The target was the transcription regulator PadR N-terminal domain-containing protein from Gemmatimonadota.

Target sequence: MDPHDHLPLAPRDLLILAVLAEGPLHGYGLIKAVEARSQSGVLLDPANLYRVLRRMTGLGWIRAVEGPGDGRRRTYEIAPDGRTVLRAELTRLEHLLEQARPAVAGS

Starting minibinder sequence: HITVRLVKADSPNSGILQLNNGRKYSFELYGNIIFIWDLDDDSGFPAMVLNLKGKIAEVYDVAKEETYLSEVNGSSPHEIAAEQLRIFLERQ

Folding the sequences together gives this model.
Amino acid sequence: MDPHDHLPLAPRDLLILAVLAEGPLHGYGLIKAVEARSQSGVLLDPANLYRVLRRMTGLGWIRAVEGPGDGRRRTYEIAPDGRTVLRAELTRLEHLLEQARPAVAGS
Amino acid sequence: HITVRLVKADSPNSGILQLNNGRKYSFELYGNIIFIWDLDDDSGFPAMVLNLKGKIAEVYDVAKEETYLSEVNGSSPHEIAAEQLRIFLERQ
């Protein structure tokens, strides 16, 4: 999988992958973690969450794993391809910042 | 005619619902959101996600990727989940 075929990531997708890189979470945990990390700048409703999770699972970036209790496959974890895409996007953003920062520093 | 009943509850916020044809779903409440899982589905995704807003629920049909509004008439999580699951299945 070439990660550059999938860049740029929407900010919501970047945050979901970043949160999951720190450990597995269930759907409600993802909503709260994304809101917290963006200081409520990125809000994630259930419809948009599960649309993104279906896409990321289909791309092989995340996988559903068993959570505690009688429920099935309600915890999600990042997969190696997801980590690769996350790293590529972070590298892309670092480069953009390096290119843009001189314009601000000269003001 | 679809009927849905509670057949197991380990807490007020989660349990197992069963249809008259024997098919089972689970429900879980976190905050104002109820997740409903088809226990015979191995996709790893819920069948429905309910966002409760007082007397109205925003219901997300996960497989169809569609949202609709539904009136909430139950007072407990399992009553709400059972009613909304019945409505969802009747819309299929």

All structures and effects described here were predicted by a structural model and, though plausible, were not verified by experiment.

Under V62W, the binder's predicted affinity moved downward. V62 sat in a binder loop and hydrogen-bonded to target R54 through its backbone, whereas the tryptophan design could not be placed reliably on the target. A backbone bond needs no particular side chain, so the bulky indole may have kept the loop from settling against the target helix.

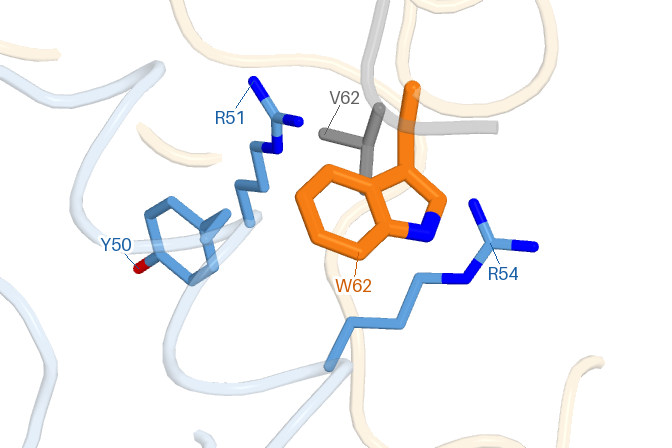
V62W is shown with the old side chain in gray, the new one in orange, and target Y50, R51 and R54 in blue. Each close-up shows one of several predicted models, with close polar atoms joined by dashes; only those that persist from model to model count as bonds in the text.

As a result of E65K, again made on the starting design, computed affinity decreased. E65, on the binder's seventh strand, had only grazed target R51 and R54, and with lysine no dependable binding arrangement emerged. Turning a negative charge positive beside these arginines probably replaced attraction with repulsion.

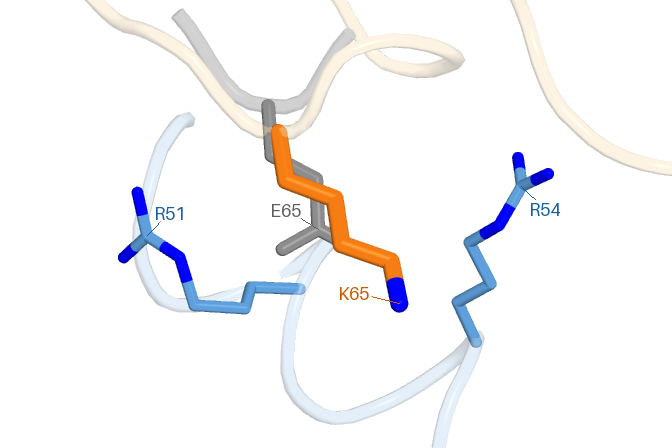
E65K is shown with target R51 and R54.

The substitution A63E was made in a binder loop, and predicted binding stayed about the same. Alanine and glutamate both merely brushed target R54, so the added acid apparently found no useful pairing there. Binder L39 gained a contact with target R72, without evident benefit, and the starting sequence remained the best design so far.

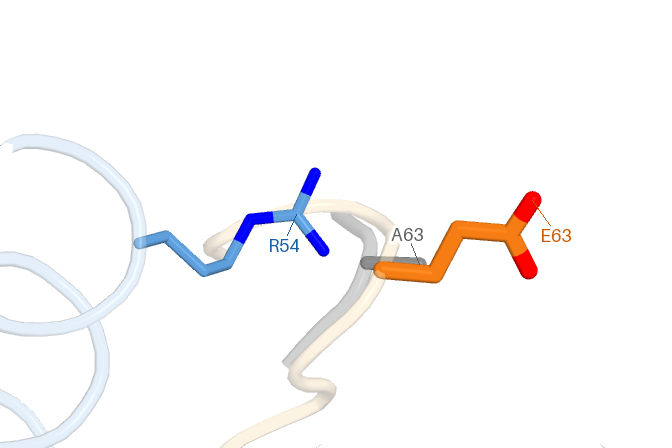
A63E is shown with target R54.

For G44W together with P46V, the modelled change in binding was a decrease. In this binder loop, the G44 backbone had hydrogen-bonded to target Y76 and binder P46 had rested on target Y50. The new design had no convincing placement and was dropped. Glycine permits unusual backbone angles and proline restricts them, so either substitution could have reshaped the loop, but their effects were not separated.

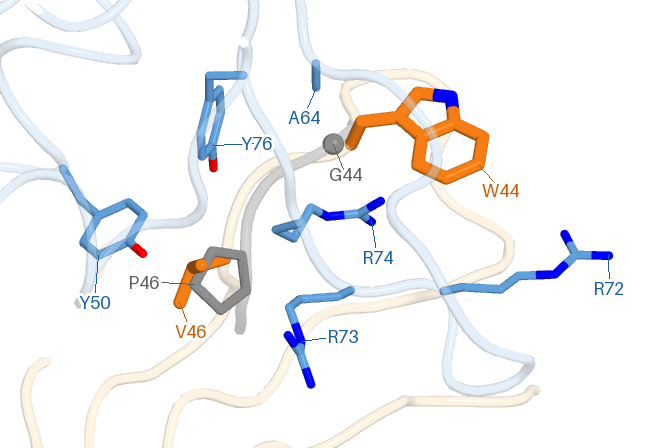
G44W and P46V are shown with target Y50, A64, R72, R73, R74 and Y76.

Checked in silico, Y60F looked like a large upgrade. On the binder's sixth strand, tyrosine had packed against target A47 and Y50, and phenylalanine kept both while also reaching target R51. Binder E65 gained packing and a backbone hydrogen bond to that arginine, and binder L39 met target R72. Removing the hydroxyl plausibly let the ring sit more snugly against the helix. This became the best design so far.

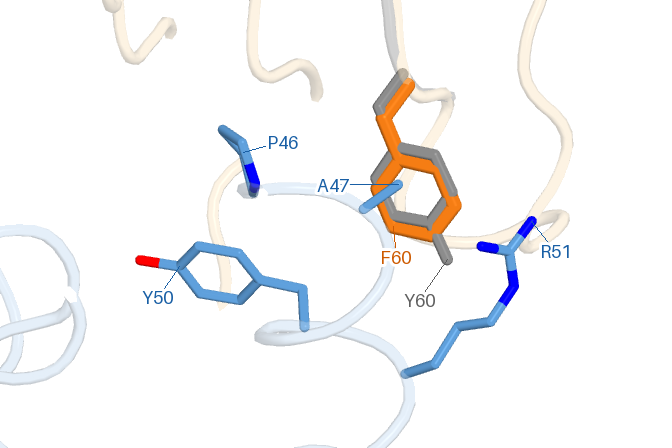
Y60F is shown with target P46, A47, Y50 and R51.

Once V49T was added, the binder was predicted to hold the target more tightly. Valine and threonine, on the fifth strand, both lay against target P46 and Y50, so the contacts did not explain the gain. Threonine has nearly the shape of valine with a hydroxyl replacing a methyl, which may have suited a partly exposed site. V49T was carried forward with Y60F.

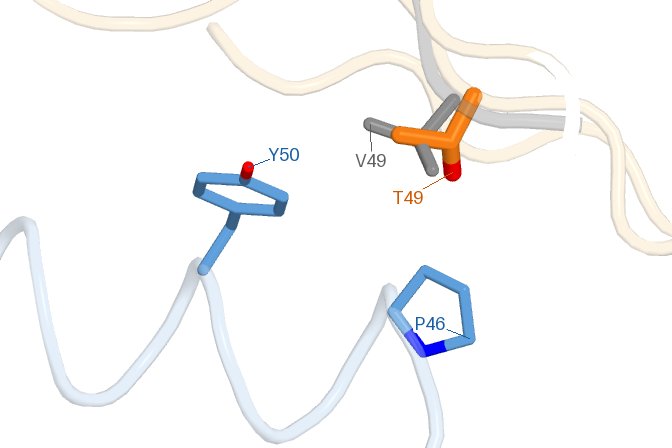
V49T is shown with target P46 and Y50.

Under F60K, predicted affinity moved sharply downward. The phenylalanine had covered target A47, Y50 and R51, and the lysine design found no reliable position on the target. Lysine removed a broad nonpolar face and brought positive charge toward target R51, and both probably hurt.

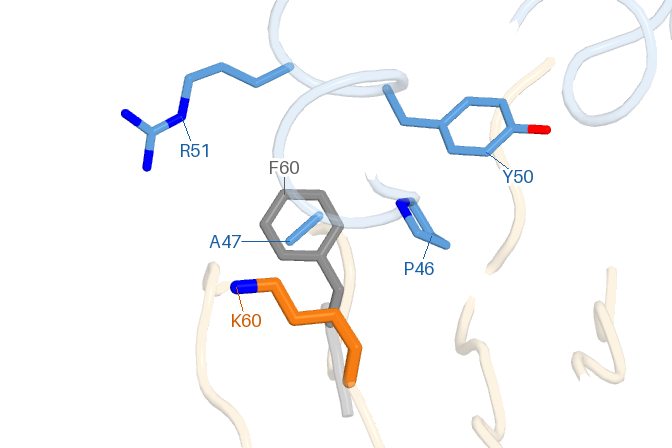
F60K is shown with target P46, A47, Y50 and R51.

As a result of E28T and F45M together, computed affinity decreased greatly. Binder F45 had reached from its loop to target Y50, L53, R54, T57 and Y76, but methionine fell short of T57 and Y76. On the binder's third strand, E28 had lightly touched target R73, while threonine made no consistent contact. Loss of the ring seemed the likelier cause, although neither substitution was tested alone. Both were discarded.

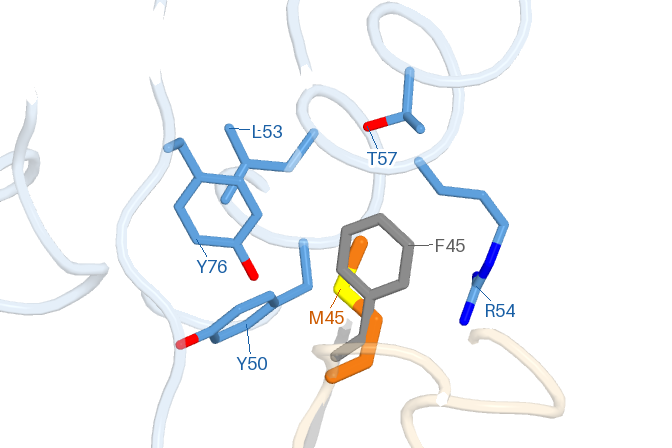
F45M is shown with target Y50, L53, R54, T57 and Y76.

The binder was given E65V, and the outcome for predicted binding was a steep decline. In the best design so far, E65 packed against target R51 and R54, formed a salt bridge with R54 and hydrogen-bonded to R51 through its own backbone. With valine, the complex could not be modelled with confidence. Together with E65K, this suggested that the arginines favored a long, acidic partner.

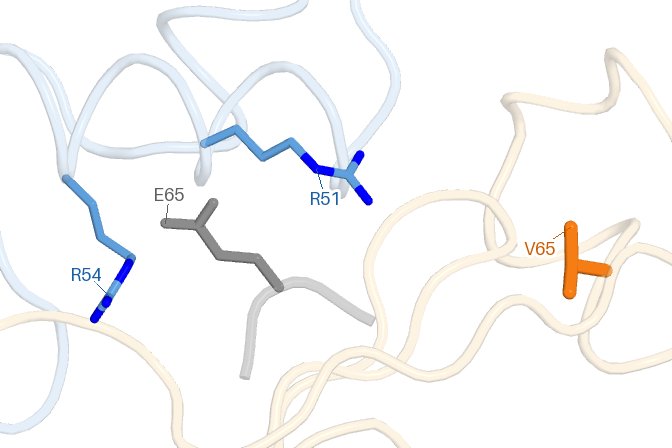
E65V, laid onto the earlier design's pose, is shown with target R51 and R54.

For D42L, the modelled change in binding was a large decrease. The binder's loop aspartate had only skimmed target R74, and leucine had no lasting contact. Elsewhere, binder Y30 lost its packing against target H26 and binder E58 came near the like-charged target D45, although binder S26 gained contact with target R72. The aspartate's slight contact hardly explained so large a loss; it may have supported the loop's shape or attracted the arginine from a distance.

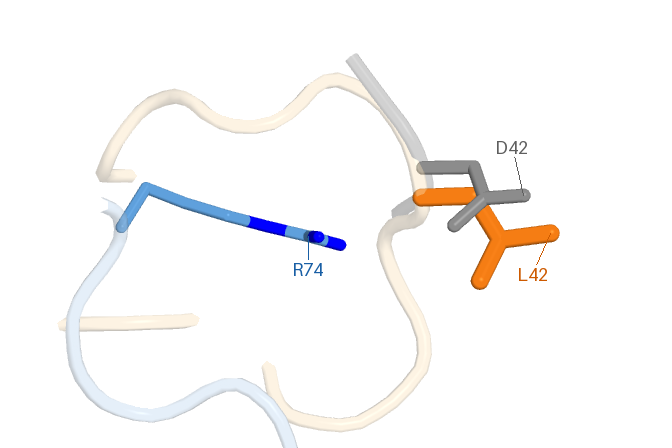
D42L is shown with target R74.

Checked in silico, E28Q with N51L looked like an upgrade. Binder Q28 brushed target R72 as well as R73, and on the fifth strand leucine lay against target P46 as asparagine had. Binder S26 gained packing against target R72 and a hydrogen bond to its backbone, while binder Y30 stopped packing against target R73. Leucine may have better matched the nonpolar proline ring, or glutamine may have helped the target loop settle, but neither could be credited alone. Both joined the best design so far.

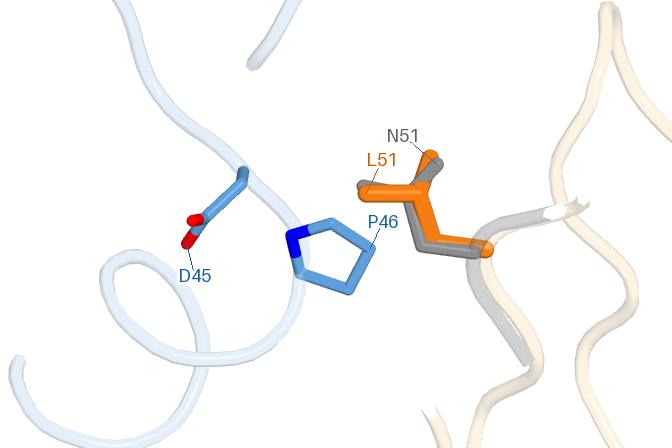
N51L is shown with target D45 and P46.

Once F60M was in place, the binder was expected to hold the target far more loosely. Where phenylalanine had lain across target A47, Y50 and R51, methionine gave no trustworthy complex. Nonpolar character alone therefore seemed insufficient. Read alongside tyrosine and lysine, the result pointed to a preference for a flat, rigid ring without a polar tip.

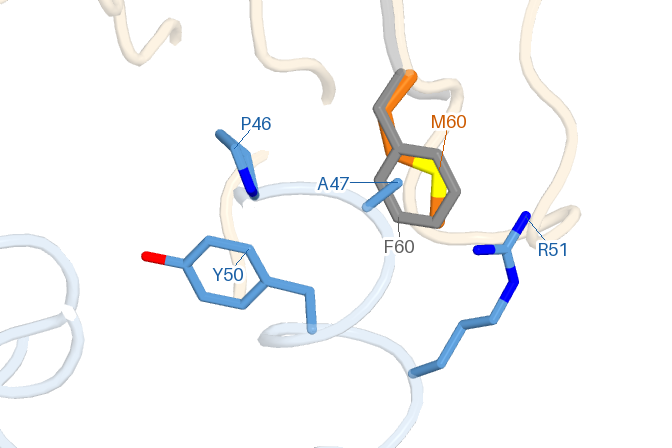
F60M is shown with target P46, A47, Y50 and R51.

Under L6I, predicted affinity did not move appreciably. Neither side chain, on the binder's first strand, made sustained contact with the target. A conservative exchange outside the interface presumably left the binding surface intact, and L6 was retained.

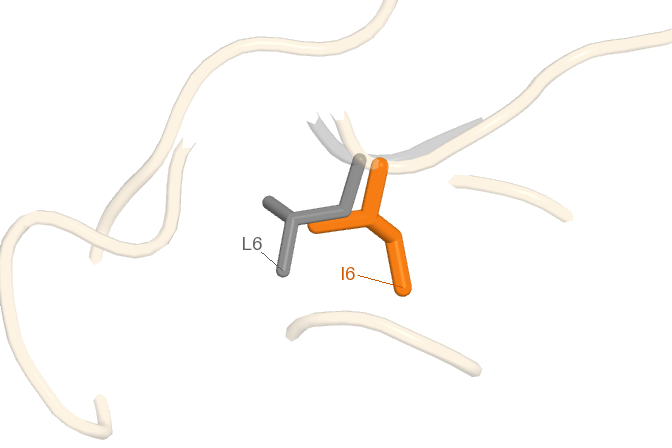
L6I is shown with no target residue close enough to be drawn.

As a result of T49I, computed affinity fell steeply. Isoleucine still touched target P46 and Y50, but packing was lost between binder L51 and target P46, binder F60 and target Y50, and binder E65 and target R54. Being larger than both valine and threonine, it may have propped the surfaces apart at its neighbors' expense. T49 stayed.

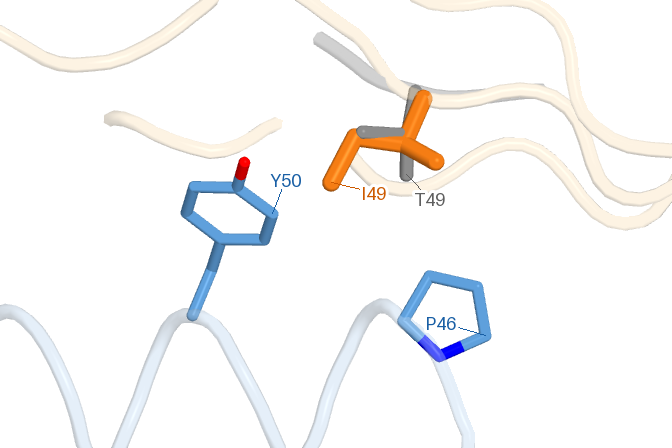
T49I is shown with target P46 and Y50.

The substitutions Q28E and F35Y were made together, and predicted binding declined. On the binder's fourth strand, tyrosine kept the phenylalanine's packing against target Y28 and Y50. The restored binder E28 grazed target R73 but not R72. Binder S26 lost its hydrogen bond to the target R72 backbone, although binder K8 also moved clear of that arginine's like charge. A looser hold on this loop or a poorly accommodated hydroxyl could have been responsible, and neither substitution was kept.

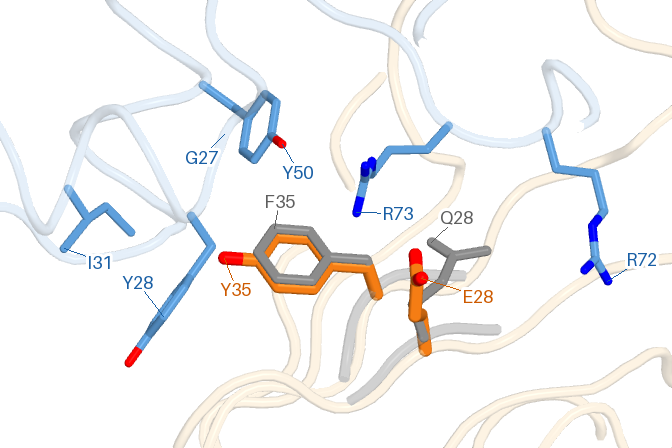
F35Y and Q28E are shown with target G27, Y28, I31, Y50, R72 and R73.

For A63K, the modelled change in binding was negligible. The backbone of binder A63 had by then been hydrogen-bonding to target R54, whereas lysine made only glancing contact with it. Since glutamate had also made little difference, side-chain charge seemed unimportant at this loop position. The alanine was retained.

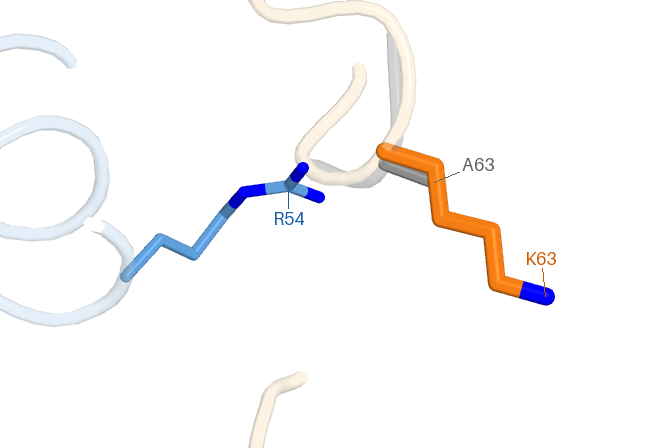
A63K is shown with target R54.

The best design overall carried E28Q, V49T, N51L and Y60F. It was predicted to bind far better than the starting design, with a confidently modelled interface.

Final sequence: HITVRLVKADSPNSGILQLNNGRKYSFQLYGNIIFIWDLDDDSGFPAMTLLLKGKIAEVFDVAKEETYLSEVNGSSPHEIAAEQLRIFLERQ

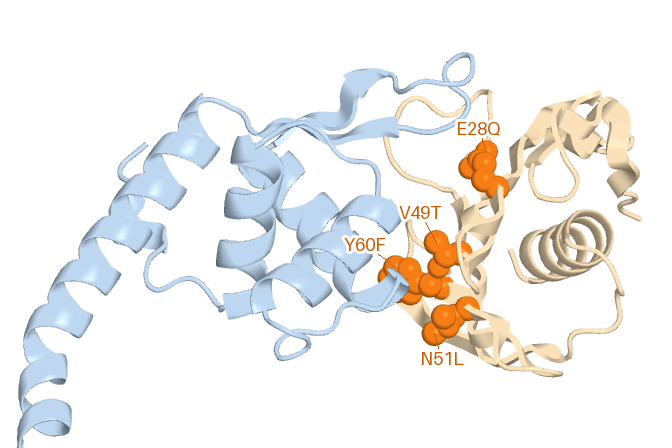
The final complex is shown with the target in pale blue, the binder in pale orange, and the E28Q, V49T, N51L and Y60F side chains as orange spheres.

The predictions favored aromatic packing around the target helix bearing Y50. Binder position 60 gave the clearest evidence, with phenylalanine well ahead of tyrosine, methionine and lysine. Binder F45 spanned that helix and target Y76, while binder F35 bridged target Y28 and Y50; both seemed worth keeping, though each was replaced only as part of a pair. Against target P46, the favored binder residues were a small threonine at 49, where extra bulk was costly, and leucine at 51, tested only alongside Q28.

Near the target's arginines, the predictions favored acids at particular binder positions: E65 beside target R51 and R54, and D42 near target R74. The best design met the target's R72 to R74 stretch with binder D10, S26, a neutral Q28, Y30 and W37. Binder position 63 tolerated either charge, and position 6 a conservative exchange. The substitutions the predictions argued against also included lysine or valine at 65, leucine at 42, tryptophan at 62, and replacing the binder's loop residues G44 and P46 together.